The starting design is a 65-residue, three-helix minibinder that lies against the helices of a bacterial mobilisation domain-containing protein from Bacteroidota. All structures here are computer models, and every outcome is predicted from them rather than measured.

Target sequence, possibly one domain of the protein: MKKDHLPTRTKNARITLRLDQTIKDKWLLHCRKSNIYLSDFIVNTVEGRMLENDRKEIMSFIEKQGNIFAKIENNINQIARYVNTEKSIPKELLQEYNSKLQELNSLKTEQNKIIRKIYTELAK

Starting binder: MSLFKIFFSGFSGEEQKLLEKLDEYMDKVFILSEKIQNSPNPQKDFFELVEVSQKILKILKILKR

Predicted structure:
Amino acid sequence: MKKDHLPTRTKNARITLRLDQTIKDKWLLHCRKSNIYLSDFIVNTVEGRMLENDRKEIMSFIEKQGNIFAKIENNINQIARYVNTEKSIPKELLQEYNSKLQELNSLKTEQNKIIRKIYTELAK
Amino acid sequence: MSLFKIFFSGFSGEEQKLLEKLDEYMDKVFILSEKIQNSPNPQKDFFELVEVSQKILKILKILKR
Repeated sequence: MKKDHLPTRTKNARITLRLDQTIKDKWLLHCRKSNIYLSDFIVNTVEGRMLENDRKEIMSFIEKQGNIFAKIENNINQIARYVNTEKSIPKELLQEYNSKLQELNSLKTEQNKIIRKIYTELAK
Repeated sequence: MSLFKIFFSGFSGEEQKLLEKLDEYMDKVFILSEKIQNSPNPQKDFFELVEVSQKILKILKILKR
């Protein structure tokens, strides 16, 4: 990640953190046990969590989409039979399906925002 | 949908393909749902909508495993 900024001068940036002393002691103890530098621990954890969190957020939207479609799954065959035999679409079934589609549209909008965030972070 | 391609460093190649198809099918569902309300042939459009919805469910079940 850091080597993607410029072809020169990687690892020149500095940050300063203020944190609870007990948290600092915990991180220092972990780094000593693992024989790693605190700076490497922080950078690797943040970079890994950024991608993992984005993946988890996308999978959460996929799960929500699945739950909505599961709620209408038992109607799918009824809709197909009705359309094939009656030549018209039941208003109540169409309204229910459209309501679930509006929920999905909201989720897709949020999913697209997350994907754009990932794109700007990775497209270097 | 080029954004899914760039997202995919955190997903397997199989997951990436399924997510791309899911996005395509979701767009198609929204287009068909709007089309049906004024369709001259609603039977055909509804059959297509049901078929795409079934493909979405299959993909979602695979991705949830």

The binder's first helix rests against target Ile115, Ile118 and Tyr119. Its second covers target Leu101 and Leu104 and forms salt bridges with target Arg55 and Lys108, while its third follows the target from Ile62 past Phe69 to Val83. Each variant is built on the best binder so far, the incumbent, and compared with it. All substitutions are in the binder.

## Variant 1

Leu3 to Ile alters a first-helix residue touching target Ile115, Arg116 and Tyr119. Predicted affinity rises, and this becomes the incumbent. Ile3 meets target Asn112 and Ile115 in a shifted pose, where binder Ser9 hydrogen-bonds to the backbone of target Gly48. The benefit may come from this broader resettling.

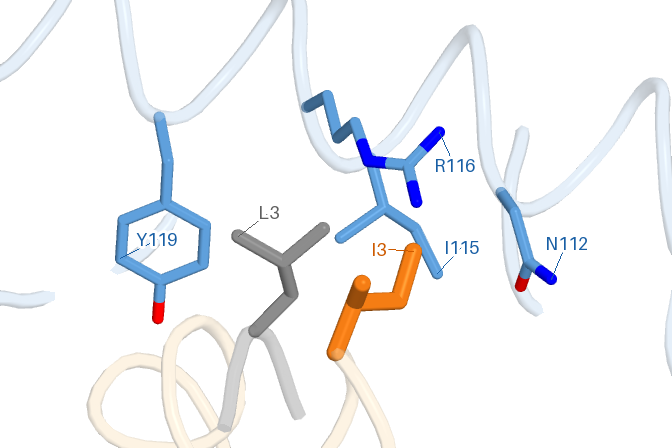
Leu3 to Ile, with the old side chain gray, the new one orange, and target Asn112, Ile115, Arg116 and Tyr119 blue. These views use one predicted model apiece and draw its polar contacts as dashes; some don't hold up in repeat predictions, and the text doesn't count them.

## Variant 2

Phe30 to Met replaces a second-helix ring lying against target Leu101 and Asn105. The variant ranks worse. The binder shifts, and methionine keeps only Asn105, suggesting that the ring's hydrophobic contact with Leu101 matters.

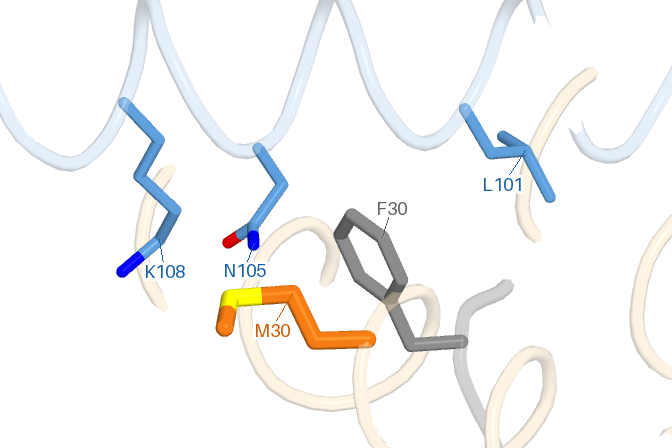
Phe30 to Met beside target Leu101, Asn105 and Lys108.

## Variant 3

Val29 to Leu accompanies Leu57 to Ile. On the second helix, Val29 only grazes target Phe69, Tyr97 and Leu101; on the third, Leu57 contacts target Phe69, Ala70 and Glu73. The modelled interface improves, and both are kept. Leu29 settles against Phe69 and Leu101, while Ile57 retains Phe69 and Glu73. The longer leucine plausibly fills a gap, though neither substitution is tested alone.

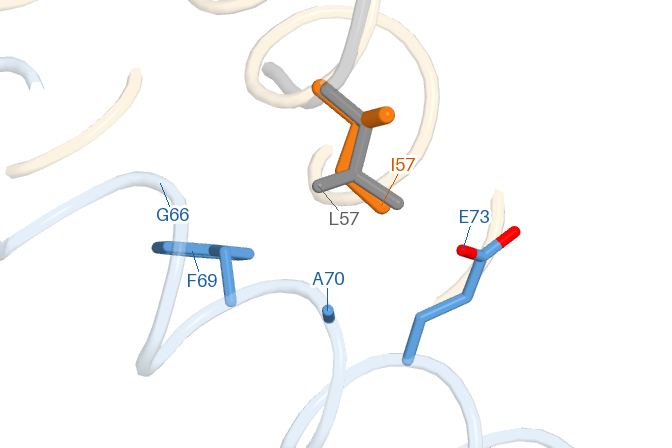
Leu57 to Ile beside target Gly66, Phe69, Ala70 and Glu73.

## Variant 4

Phe11 to Trp enlarges a loop residue resting on target Arg55, Ile58 and Met59. Predicted affinity falls. Tryptophan trades Met59 for target Ile118, and binder Ile3 and Phe4 leave target Ile115. Accommodating the larger ring appears to displace the first helix.

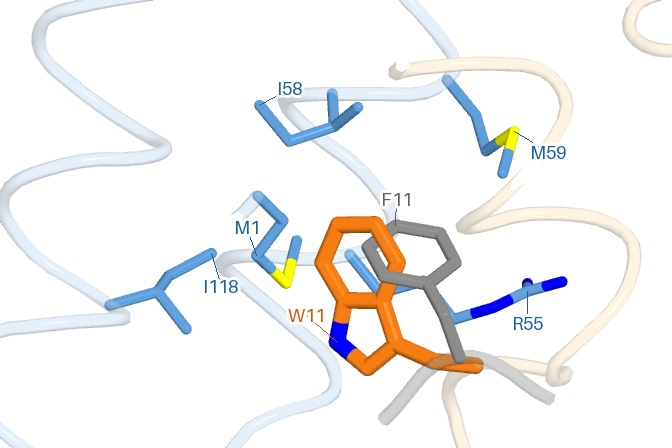
Phe11 to Trp near target Arg55, Ile58, Met59 and Ile118.

## Variant 5

Phe11 to Leu shrinks that same loop residue, and Leu29 to Val shortens the side chain against target Phe69 and Leu101. The pair ranks worse. In a shifted pose, Leu11 has no lasting contact and Val29 merely brushes Leu101. Lost packing at either site could be responsible.

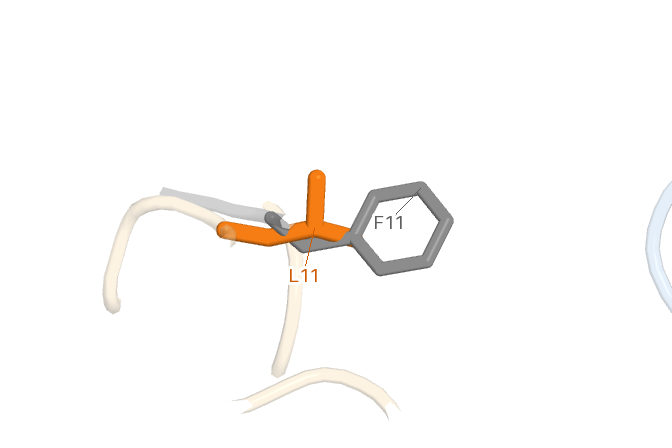
Phe11 to Leu, with the old binder overlaid on the new pose and no target residue near enough to draw.

## Variant 6

Glu15 to Tyr replaces a second-helix residue salt-bridged to target Arg55. Predicted affinity falls sharply. The binder can no longer be placed reliably, so its new contacts are unknown. Neutral tyrosine cannot reproduce the charge pair, a likely cause.

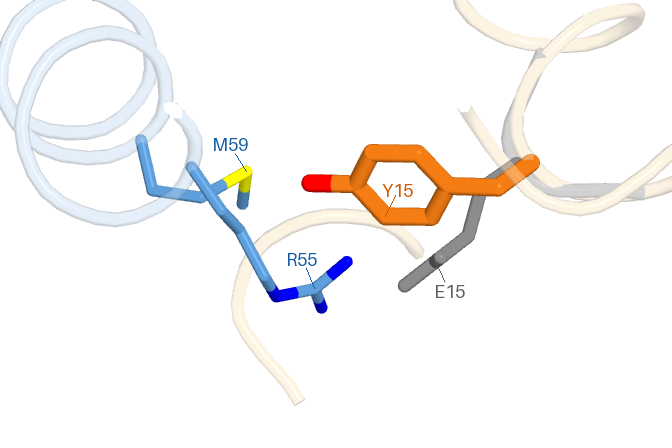
Glu15 to Tyr, overlaid on the earlier pose near target Arg55 and Met59.

## Variant 7

Phe30 to Met returns, with the ring now touching target Leu101, Leu104 and Asn105. The modelled interface deteriorates. Methionine holds the latter two but loses Leu101, again pointing to that contact as valuable.

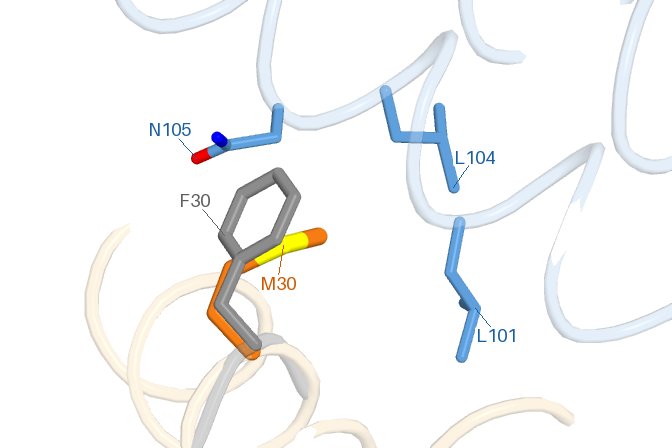
Phe30 to Met near target Leu101, Leu104 and Asn105, with the old binder overlaid on the new pose.

## Variant 8

Phe30 to Trp enlarges the same ring, while Phe46 to His changes a third-helix residue against target Ile79, Ala80 and Val83. This combination ranks worse. Trp30 contacts target Gln102 and Asn105, leaving both leucines, and His46 meets target Val83 and Ile89. Either the lost leucine contacts or a polar ring on a hydrophobic patch could explain the result.

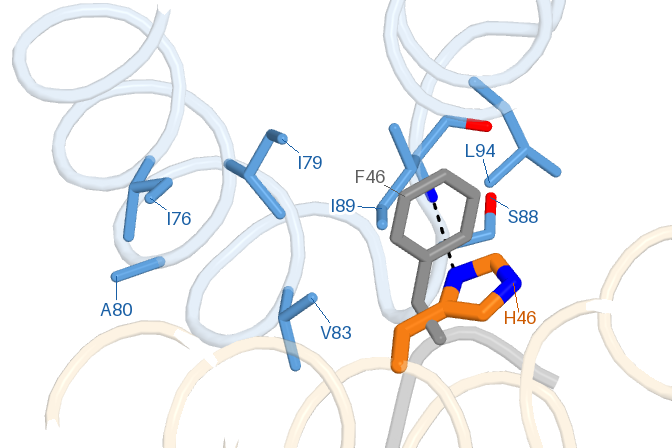
Phe46 to His among target residues including Ile79, Ala80, Val83 and Ile89.

## Variant 9

Ser53 to Arg and Leu60 to Ile both lie on the third helix. Ser53 scarcely reaches target Phe69 and Ile76, and Leu60 covers target Gln65, Gly66 and Phe69. Predicted affinity is essentially unchanged, so the incumbent stays. Arg53 lies along Phe69 and Ile76 and salt-bridges target Glu73, while Ile60 adds target Ile62. The cost of stripping water from arginine may offset the added contacts.

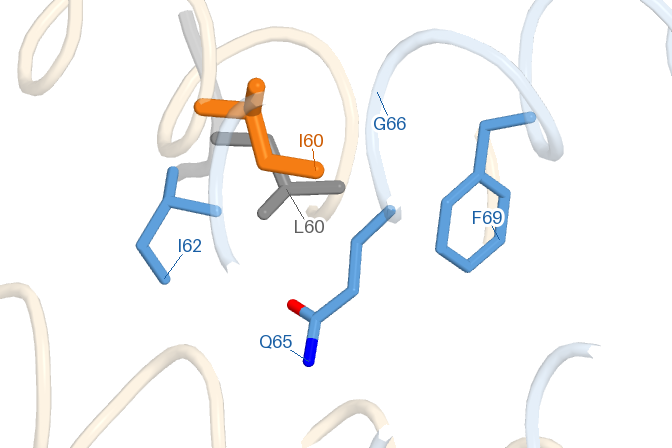
Leu60 to Ile beside target Ile62, Gln65, Gly66 and Phe69.

## Variant 10

Ser53 to Leu changes only that small polar residue near target Phe69 and Ile76. The variant ranks better and becomes the incumbent. Leucine nestles among target Phe69, Ile72, Glu73 and Ile76, probably filling this largely hydrophobic space without burying a charge.

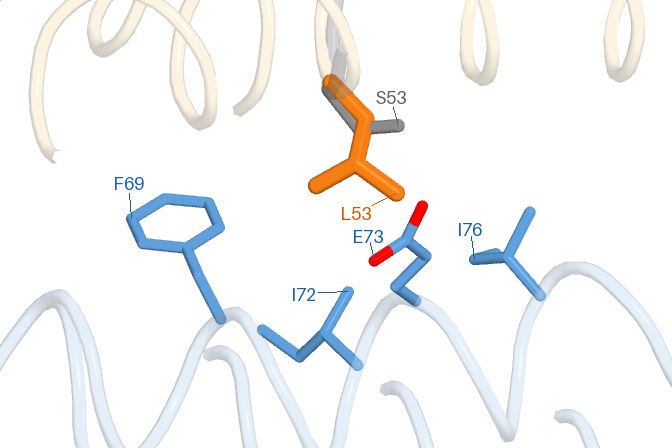
Ser53 to Leu beside target Phe69, Ile72, Glu73 and Ile76.

## Variant 11

Phe7 to Leu is paired with Leu60 to Arg. First-helix Phe7 currently has no consistent partner, while Leu60 touches target Ile62, Gln65 and Phe69. Predicted affinity rises, and both carry forward. Leu7 reaches target Leu51, Arg55 and Ile118, and Arg60 hydrogen-bonds to the Ile62 backbone while retaining Phe69. The pose shifts, with binder Met1 and Ile3 forming backbone hydrogen bonds to target Leu6 and Asp4. This rearrangement may supply the gain, which cannot be assigned to either substitution.

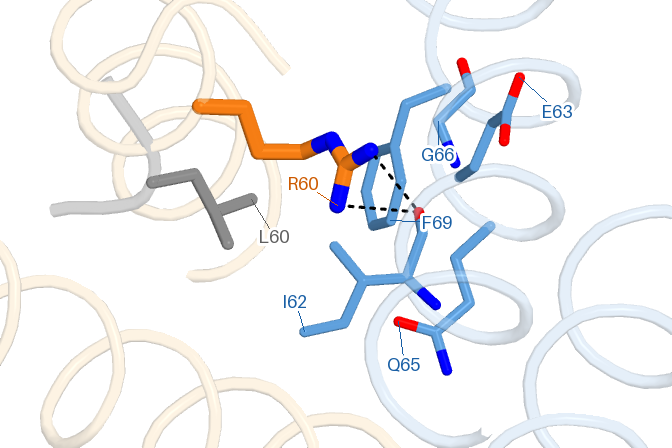
Leu60 to Arg near target Ile62, Gln65 and Phe69.

## Variant 12

Phe46 to Leu alters the ring seated among target Ile79, Val83, Ile89 and Leu94. The modelled interface deteriorates severely, and no dependable pose emerges. Since leucine is also hydrophobic, this patch seems to need phenylalanine's size and flat shape.

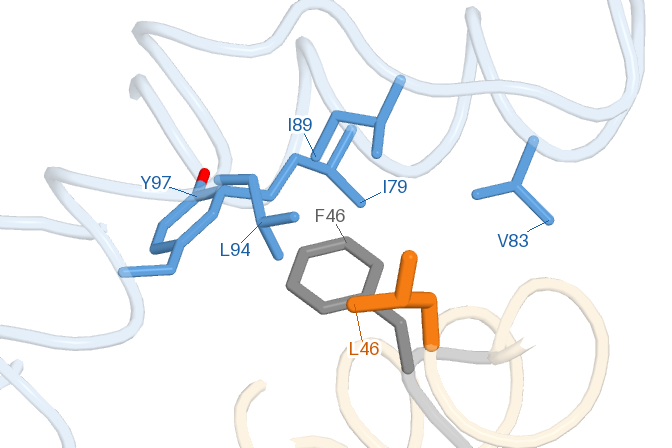
Phe46 to Leu with target Ile79, Val83, Ile89, Leu94 and Tyr97.

## Variant 13

Lys17 to Glu, on the second helix, and Phe47 to Lys, on the third, change residues without persistent target contacts. The variant ranks far worse. Neither new residue finds a partner, but the pose shifts and the backbone bonds to target Asp4 and Leu6 disappear. Contacts at the substituted sites do not explain this.

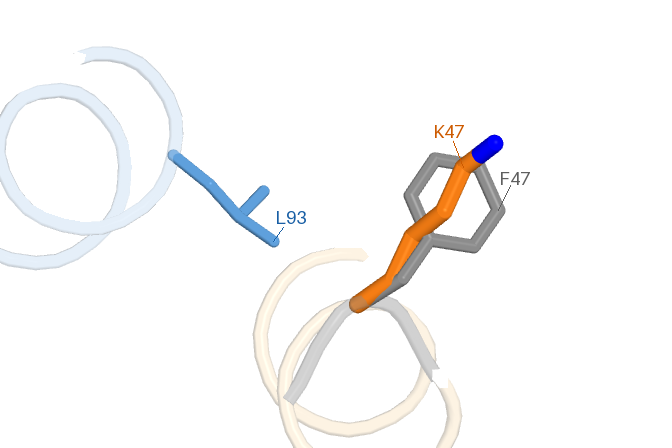
Phe47 to Lys near target Leu93, with the old binder overlaid on the new pose.

## Variant 14

Phe30 to Met is tried on an incumbent whose ring touches only target Asn105. Predicted affinity holds about level, and the substitution is not adopted. Methionine contacts target Asn105 and Lys108. With no contact to target Leu101 left to lose, the ring is apparently easier to replace.

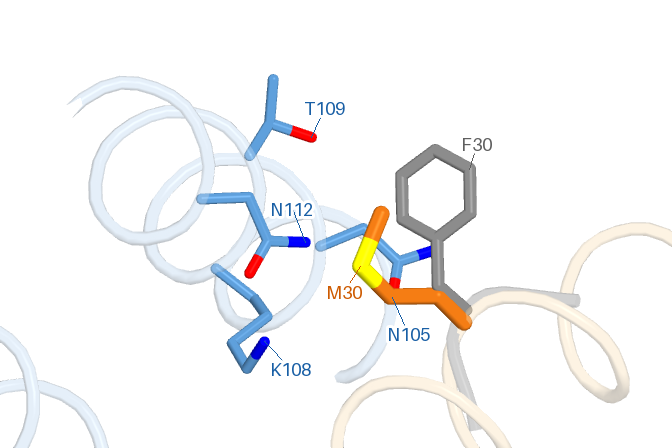
Phe30 to Met near target Asn105, Lys108, Thr109 and Asn112.

## Variant 15

Phe47 to Lys now comes alone, replacing a ring with no regular target partner. Predicted affinity falls, even though lysine reaches target Val83. The contacts offer no clear reason; phenylalanine may support the binder's own fold.

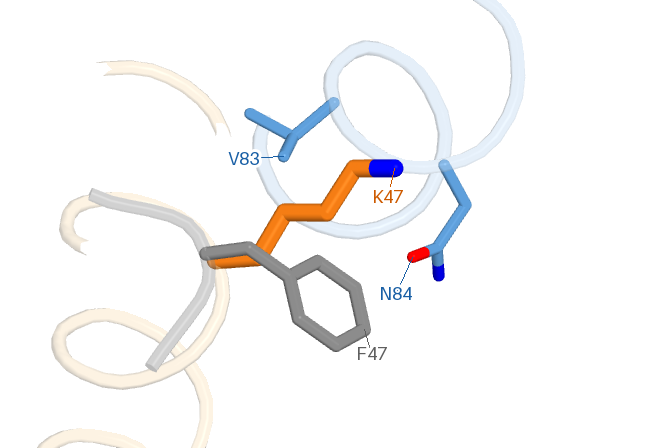
Phe47 to Lys beside target Val83 and Asn84.

## Variant 16

Met26 to Glu changes a second-helix residue lying among target Gln65, Phe69, Leu104 and Lys108. This variant ranks far worse. Glutamate salt-bridges Lys108 but gives up the packing, and the shifted binder loses its backbone bonds to target Asp4 and Leu6. A charge pair seems a poor replacement for hydrophobic contact here.

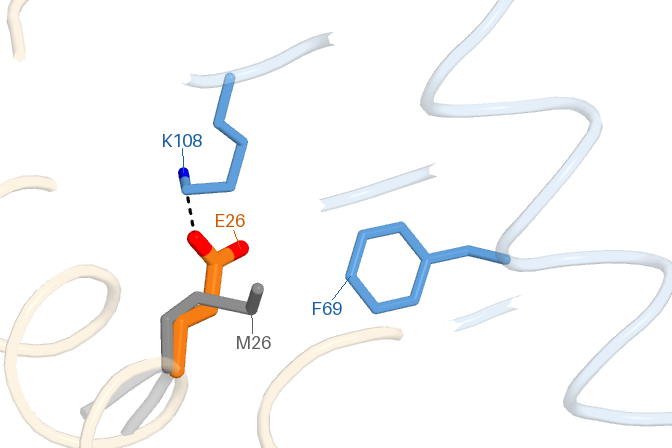
Met26 to Glu near target Phe69 and Lys108, with the old binder overlaid on the new pose.

## Variant 17

Asp23 to His replaces a second-helix residue that salt-bridges target Lys3 and Lys108 but sits near the like-charged target Asp4. The ranking hardly moves, and the incumbent remains. Histidine hydrogen-bonds to Asp4 and Lys108 and touches target Ile115. These contacts and reduced repulsion may balance the lost salt bridges.

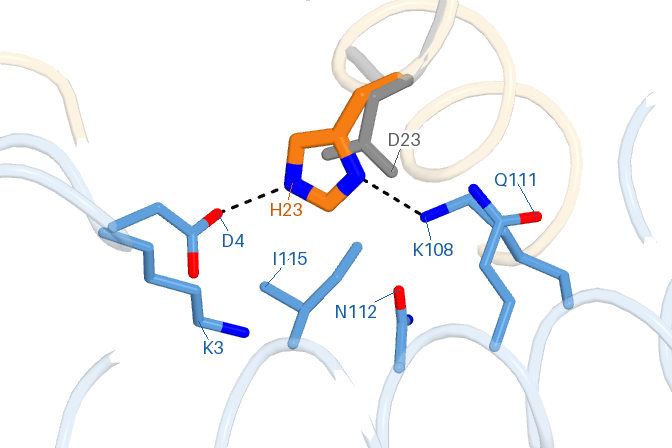
Asp23 to His near target Lys3, Asp4, Lys108 and Ile115.

## What the predictions favor

The best design is variant 11, which ranks far better than the start and has a confidently modelled interface. It carries Leu3 to Ile, Phe7 to Leu, Val29 to Leu, Ser53 to Leu, Leu57 to Ile and Leu60 to Arg.

Final binder: MSIFKILFSGFSGEEQKLLEKLDEYMDKLFILSEKIQNSPNPQKDFFELVEVLQKIIKIRKILKR

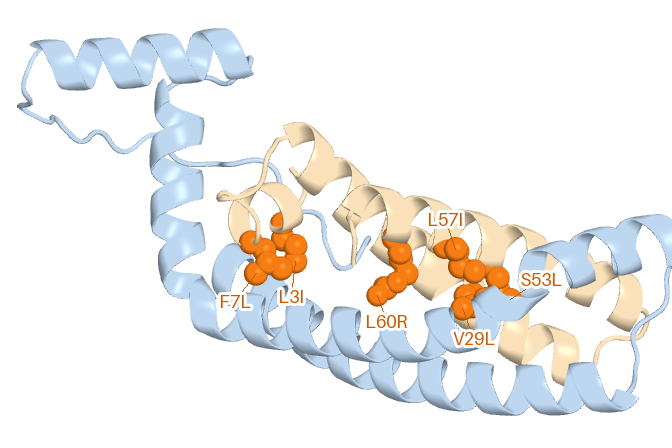
The final complex, with the target pale blue, the binder pale orange and side chains that differ from the start as orange spheres.

The predictions favor a hydrophobic binder face, with Met26, Leu53 and Ile57 around target Phe69, Leu29 against target Leu101, and aromatic Phe46 in the patch around target Val83. At the other end, they favor aliphatic Ile3 and Leu7 against target Ile118, in combination with Arg60 bonding to the target backbone. Binder position 23 accepts aspartate or histidine, and position 30 prefers phenylalanine to methionine when the ring reaches target Leu101.

They disfavor a negative charge at binder position 26, a smaller side chain at 46 and lysine at 47. Binder Phe11 and Glu15 are also best retained, although they were tested only in an earlier pose, where both contact target Arg55.